# Side-chain recognition between a minibinder and ribosomal protein uS11

The starting design was a helical minibinder of 92 residues with no reliably predicted position on its target, small ribosomal subunit protein uS11 from Mycoplasma genitalium. All structures and binding outcomes here were computed, not measured.

Target sequence: MAKKKKINVPSGLIHVSCSPNNTIVSATDPSGNVLCWASSGTVGFKGFRKKTPYSAGVAADKVAKTVKEMGMGSVKMYLKGTGRGKDTTIRSFANAGITITEINEKTPIPHNGCKPPKRPR

Starting binder sequence: DFEAFFRRFGFEPNMTAEERVEQAARLAENGDRNSGFMLANMGIFMAEERGDRRRIRESIRALERRIRRTKDPEYREQLESQLADLREILAQ

Structure prediction before any mutation:
């Protein structure tokens, strides 16, 4: 491993935007500077194949591997959008051995496991 | 939080699709290629999430104009991929 010559970013932020047709995963340092990113399209999927949770996972795997090579051991994840790839991206980072210290999901919960949304008080 | 993230790169929540494409191009041309590519791809996300066909057409036109002026083959390929996605959405 070439860990002594590379930029060493021990923790960072992951921003995931999932739409029905595309998933974008970006990794930043704690100050918000983009270190790398990937999308369903940049990993080679086109058209309807970009719409699958699998393509979102591939994009997340690419980002996770890249930031792990930078020494990143922990991340906070921020997820947004109505697409189906969010859980897959979380699993990709966990499977890469990166500790997820916080998960912030901004998507409304009308699709909470196919149940109707709960009425707020 | 996403708004603060975008604002760091000169994006405001009320920008049109064309404004987003042009700002991403400025970032890419000024040497911030990671942010420029990411934000150009985000334009597709915003148009899809809103379901606004007029905004999608505006994004297509903006992408077509930017593609013709883009010399960087890697960035041009990313823009063409985004354009194809938007055209596919309108064909539905």
């Amino acid at each position: 491993m070439a860990k002594k010559k590379k930029i060493n970013v021990p923790s960072g932020l992951i921003h995931v935007s999932c739409s029905p047709n595309n998933t974008i995963v970006s990794a930043t340092d704690p100050s918000g500077n983009v270190l790398c990113w990937a999308s369903s399209g940049t990993v080679g999927f086109k058209g309807f194949r970009k719409k699958t949770p699998y393509s979102a996972g591939v994009a997340a795997d690419k980002v996770a591997k890249t930031v792990k090579e930078m020494g990143m051991g922990s991340v906070k994840m921020y997820l947004k959008g109505t697409g189906r790839g969010k859980d897959t991206t979380i699993r990709s980072f966990a499977n890469a051995g990166i500790t997820i210290t916080e998960i912030n999901e901004k998507t409304p919960i009308p699709h909470n496991g196919c149940k109707p949304p709960k009425r707020p008080r | 939080d996403f708004e603060a993230f975008f604002r760091r790169f000169g994006f405001e929540p009320n920008m049109t699709a064309e404004e987003r494409v042009e700002q991403a191009a400025r970032l890419a041309e000024n040497g911030d290629r990671n942010s420029g590519f990411m934000l150009a791809n985000m334009g597709i996300f915003m148009a899809e999430e809103r379901g606004d066909r007029r905004r999608i057409r505006e994004s297509i036109r903006a992408l077509e104009r930017r593609i013709r002026r883009t010399k960087d083959p890697e960035y041009r390929e990313q823009l063409e991929s985004q354009l194809a996605d938007l055209r596919e959405i309108l064909a539905q």

## 1. D85Q

D85Q, in binder helix 5, was predicted to impair binding and was dropped. Neither design could be placed reliably, so no contacts explained the result.

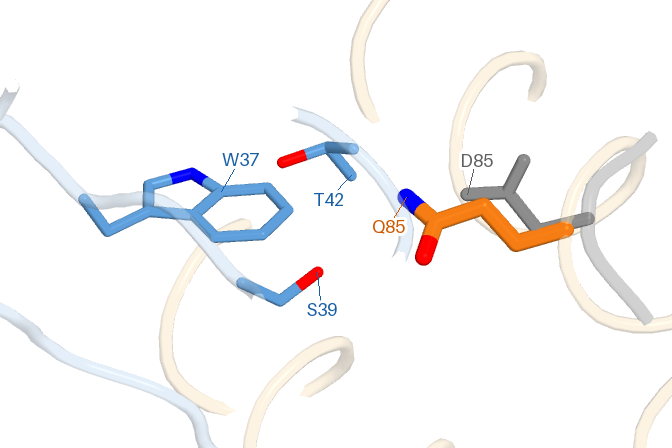
D85Q near target W37, S39 and T42, with the old binder laid onto the new pose (old side chain gray, new orange, target residues blue). Throughout, dashed lines are the polar contacts of just the one model drawn; the description keeps to bonds found in a majority of the models.

## 2. F9Y+N34S+F45M

F9Y+N34S+F45M came out ahead in the prediction and became the best design so far. A defined pose emerged. In helix 1, Y9 rested on target V34 and hydrogen-bonded to the backbone of G32 and V34. In helix 3, S34 hydrogen-bonded to target W37, while M45 lay across target strand residues S17–S19 and N22–I24. Flexible methionine may have fitted there better than a rigid ring, although no substitution could be credited alone.

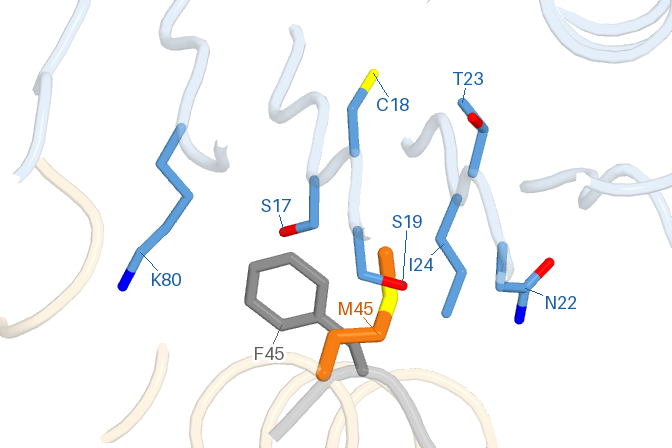
F45M with target S17–S19, N22–I24 and K80.

## 3. E88F

E88F was expected to help and was kept. In helix 5, glutamate had only grazed target G47, whereas phenylalanine packed against it, and binder M46 gained contact with target K80. Glycine leaves its backbone exposed, which plausibly suited a flat ring.

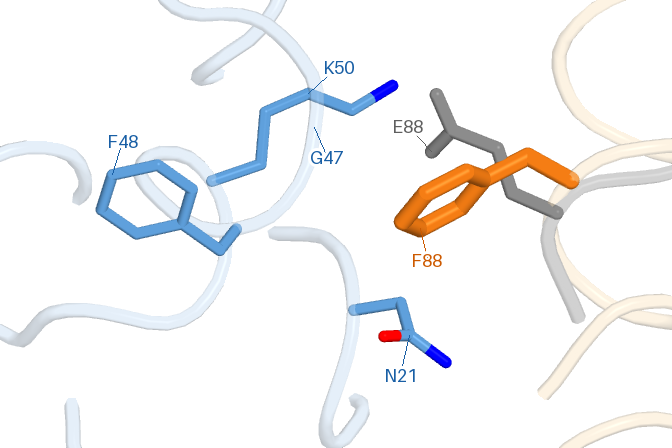
E88F with target N21, G47, F48 and K50.

## 4. F5H+S35N+F88R

The calculation strongly disfavored F5H+S35N+F88R, and the variant had no dependable pose. Previously, F5 had covered target H15, T28 and V34, S35 had touched V34, and F88 had met G47. Replacing two hydrophobic rings with polar groups probably weakened that packing.

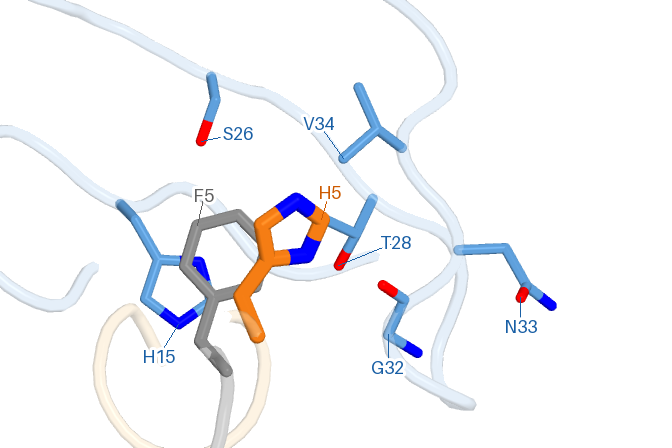
F5H laid onto the earlier pose, near target H15, T28 and V34.

## 5. F2M+M46Y+E48D

The predicted effect of F2M+M46Y+E48D was strongly negative, and the pose became uncertain. F2 had nestled among target H15, V16 and Y78–K80, M46 had leaned on K80, and E48 had hydrogen-bonded to target S19 and N21. The missing ring, the bulkier tyrosine or the shorter acid could each have been responsible.

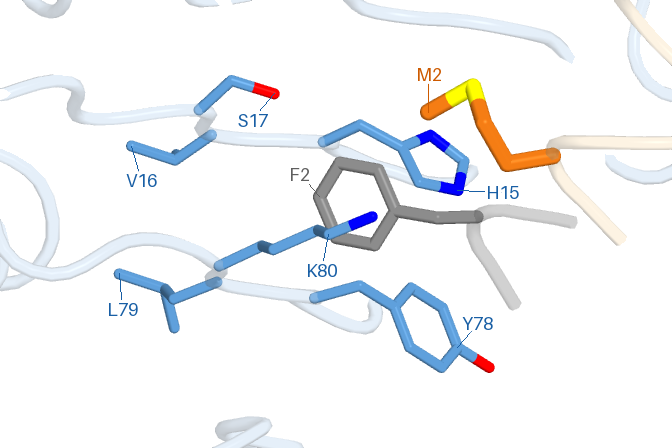
F2M with target H15–S17 and Y78–K80.

## 6. D1N+R8G+Y9F

D1N+R8G+Y9F fell far behind in the prediction and could not be positioned reliably. D1 had made little contact, but R8 had hydrogen-bonded to target N33 and the S31 backbone, and Y9 to the V34 backbone. Removing their polar groups probably released this target loop, and glycine may also have destabilized helix 1.

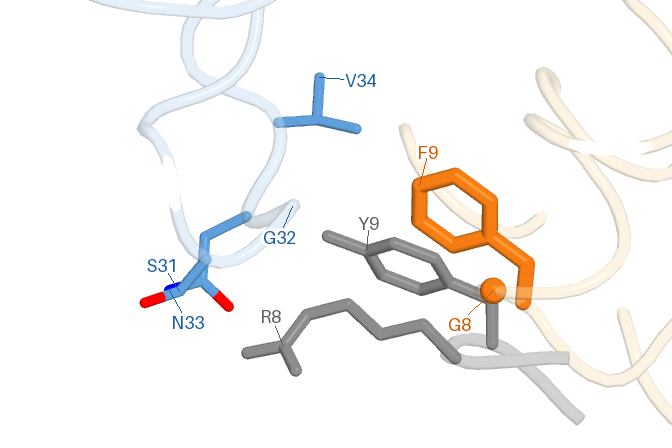
Y9F and R8G laid onto the earlier pose, beside target S31–V34.

## 7. R8Q+S35V+M45I

R8Q+S35V+M45I was expected to hurt and was discarded. Q8 still hydrogen-bonded to the target loop, and V35 still touched target V34. However, I45 lacked methionine's contact with target T23, and binder M42 lost its packing against target S17. Shorter, branched isoleucine may have covered the strands less well.

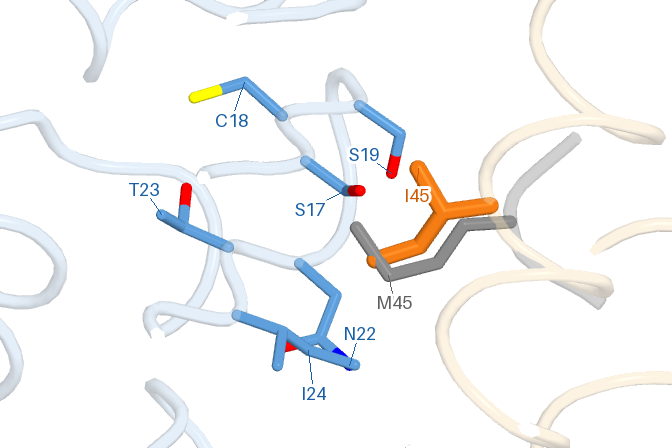
M45I with target S17–S19 and N22–I24.

## 8. D1S+F6Y+M46D

The calculation favored D1S+F6Y+M46D, which became the best design so far. D46 replaced methionine's packing on target K80 with a salt bridge, a natural pairing for lysine. The backbone of S1 hydrogen-bonded to target H15, which D1 had merely brushed. Y6 just reached K80, whereas F6 had no lasting contact. Binder F5 also gained target S26, while M42 loosened from target S17. The charge pair was a plausible contributor, but was not tested alone.

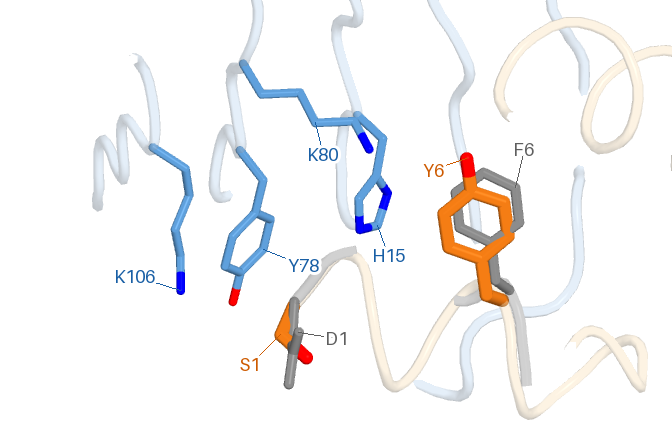
D1S and F6Y with target H15, Y78, K80 and K106.

## 9. F2Y

F2Y alone was predicted to impair binding severely. Tyrosine hydrogen-bonded to the target V16 backbone but gave up packing on V16 and L79. Binder S1 also lost its bond to target H15, and F5 its contact with S26. Accommodating the hydroxyl apparently displaced the start of helix 1, costing more than the new bond returned.

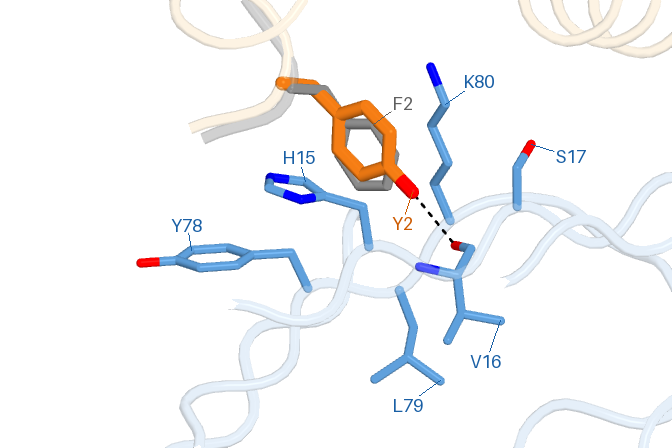
F2Y with target H15–S17 and Y78–K80.

## 10. E22D+N41L+Q78H

E22D+N41L+Q78H came out far behind in the prediction. Binder position 22 stayed off the interface, position 41 still skimmed target I24, and H78 newly touched target T42. Other contacts appeared, including a salt bridge from binder E3 to target K106, but S1 and Q92 lost hydrogen bonds to target H15 and N21, respectively. These mixed changes did not explain so large a setback.

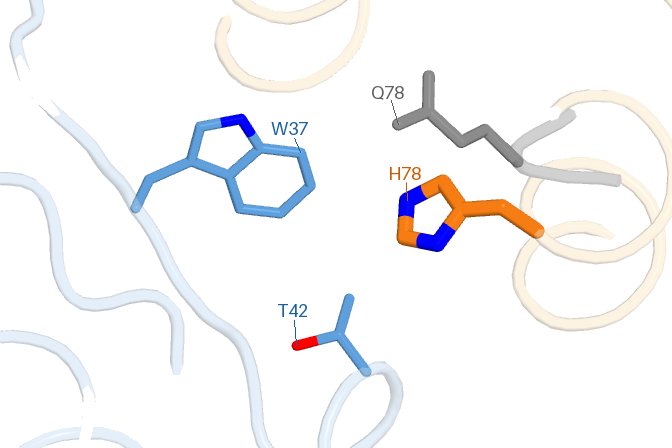
Q78H near target W37 and T42, with the old binder laid onto the new pose.

## 11. L86A

L86A left predicted binding essentially unchanged and was not adopted. Neither side chain engaged the target steadily from this helix 5 position, which probably explained the tolerance. Binder F88 gained contact with target F48, while Q92 lost its bond to target N21.

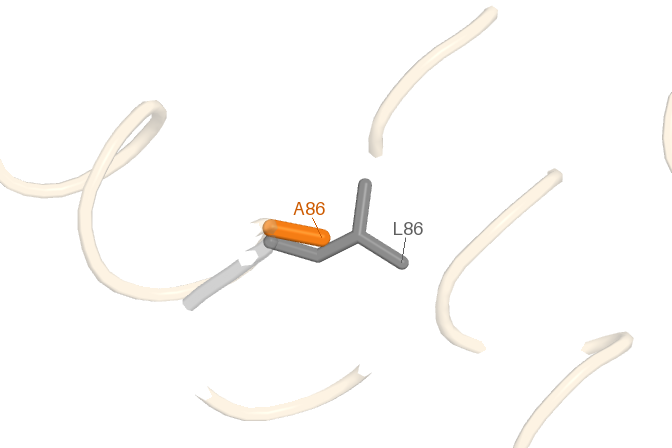
L86A, with no target residue close enough to draw.

## 12. S1D+M45F+D46M

S1D+M45F+D46M, which restored three starting residues, was expected to hurt greatly. The binder shifted: F45 left the strand surface that methionine had covered and only grazed target K80, M46 lacked the salt bridge, and D1 touched target Y78 instead of bonding to H15. Binder S34 also lost a hydrogen bond to target W37. The result supported S1, M45 and D46 as a group.

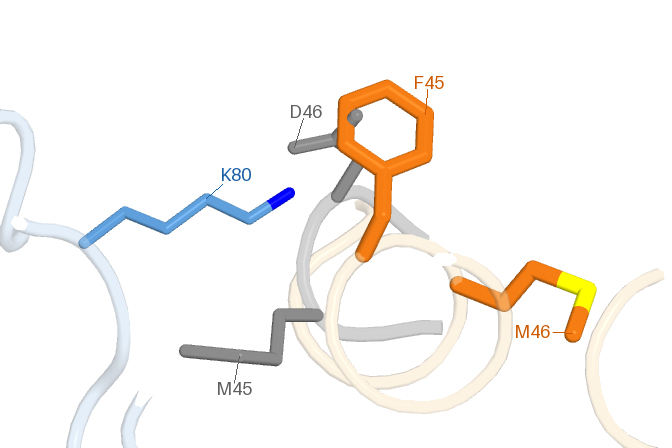
M45F and D46M near target K80, with the old binder laid onto the new pose.

## 13. F5H+Y9Q+E48Q

F5H+Y9Q+E48Q was heavily disfavored by the calculation, and no trustworthy pose remained. The F5 and Y9 rings had both rested on target V34, while E48 had bonded to target S19 and N21. Both variants containing F5H lost their pose, suggesting a need for hydrophobic packing there, though each carried other substitutions.

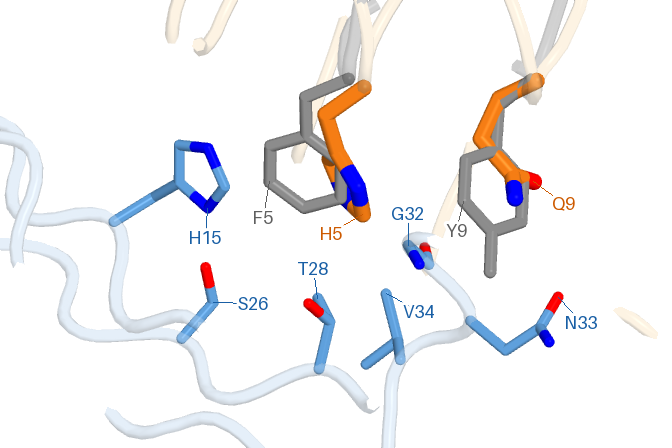
F5H and Y9Q laid onto the earlier pose, near target H15, S26, T28 and V34.

## 14. R8G+Y9F+F37L

For R8G+Y9F+F37L, the predicted effect was sharply negative. F9 still packed against target V34, and L37 against target W37, but the hydrogen bonds from positions 8 and 9 to the target backbone vanished. Binder F5 and M38 also lost target S26. As in variant 6, the paired loss of arginine and the tyrosine hydroxyl seemed costly.

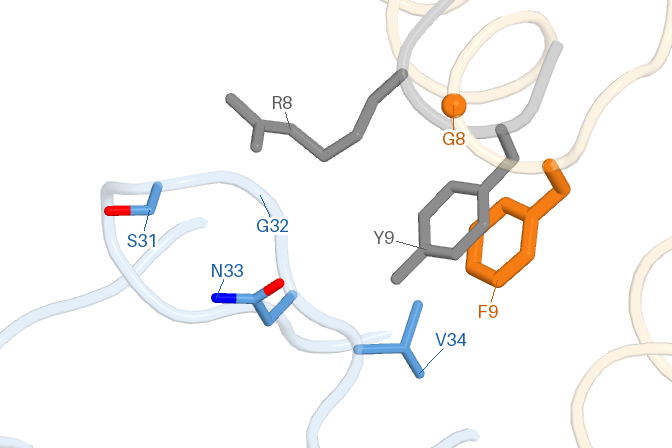
Y9F and R8G with target S31–V34.

## 15. S35I

S35I came out about level in the prediction, so serine stayed. Both side chains touched target V34 from helix 3, and the extra hydrophobic bulk found no new partner.

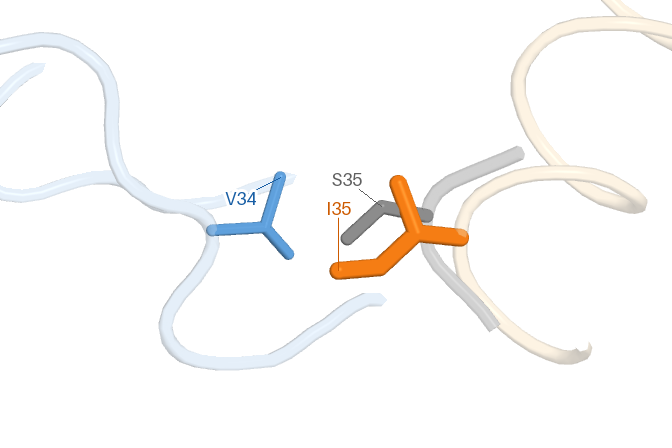
S35I beside target V34.

## 16. M42I+E49K+D85L

M42I+E49K+D85L was predicted to impair binding greatly, although I42 packed more fully against target S17 and I24. E49 had hydrogen-bonded to the side chain and backbone of target T82, whereas K49 only skirted that loop. L85 touched target G41 but could not replace aspartate's salt bridge to target K50. Losing the acids probably outweighed the added packing.

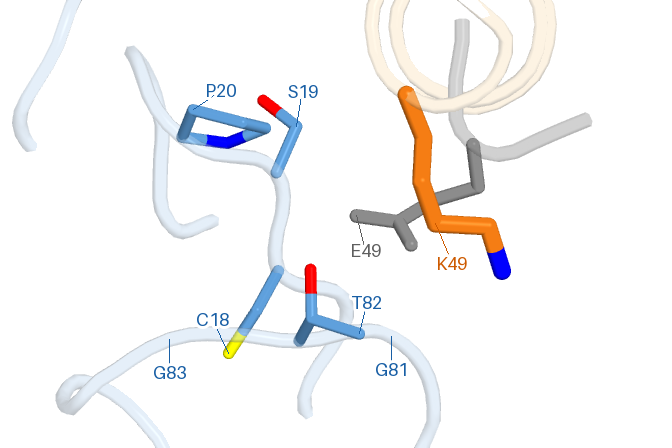
E49K with target C18–P20 and G81–G83.

## 17. F2Y+F5I+F37W

The calculation strongly disfavored F2Y+F5I+F37W. Y2 again traded packing for hydrogen bonds to the target backbone. I5 retained target H15 but lost S26, T28 and V34, while the binder's new tryptophan met target W37 as phenylalanine had. Given variant 9, F2Y alone may have accounted for much of the decline.

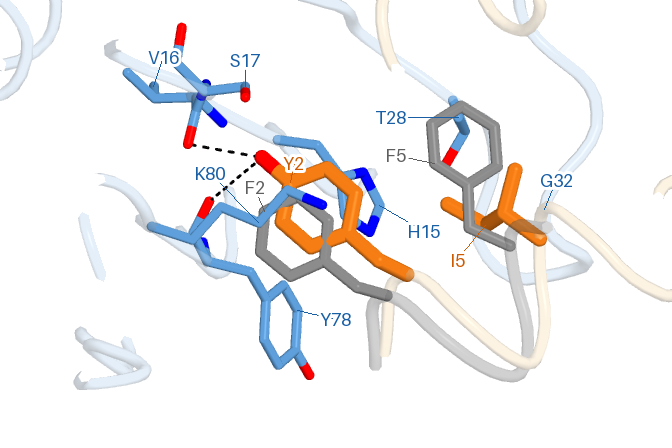
F2Y and F5I with target H15–S17, T28, Y78 and K80.

## The final design

Variant 8 was the best overall, carrying D1S+F6Y+F9Y+N34S+F45M+M46D+E88F. It came out far ahead of the start in the prediction, with a confidently modelled interface.

Final binder sequence: SFEAFYRRYGFEPNMTAEERVEQAARLAENGDRSSGFMLANMGIMDAEERGDRRRIRESIRALERRIRRTKDPEYREQLESQLADLRFILAQ

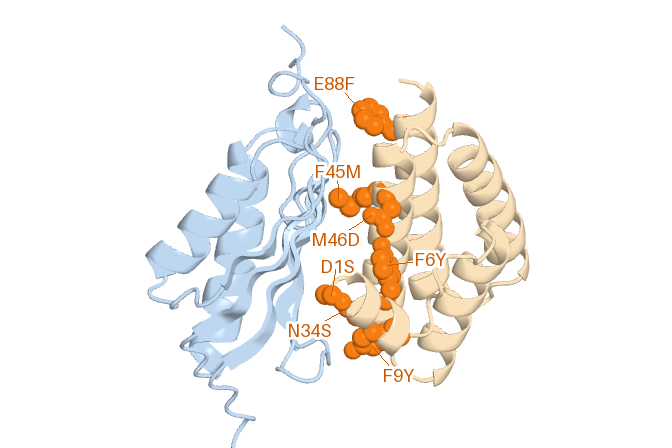
The final complex, with the target pale blue, the binder pale orange and side chains that differ from the start as orange spheres.

## What this target wants from a binder

The predictions favored hydrophobic packing on the target's strands, bordered by polar contacts. In binder helix 1, this meant phenylalanines at positions 2 and 5 around target H15, with R8 and Y9 hydrogen-bonding to the target's S31–V34 loop.

In helix 3, the favored design placed flexible M45 across the strands and gathered S34, F37 and M38 around target W37. Its acids had specific partners: binder D46 with target K80, E48 with target S19 and N21, E49 with target T82 and, from helix 5, D85 with target K50. Phenylalanine was favored over glutamate at binder position 88, although its partner varied and was finally target N21.

The predictions argued against a hydroxyl on the ring at position 2. Less directly, because the substitutions came in groups, they disfavored replacing F5, removing the hydrogen-bonding groups at 8 and 9, placing a ring or branched side chain at 45, and giving up the interface acids. Extra bulk at 35 and less at 86 made little predicted difference.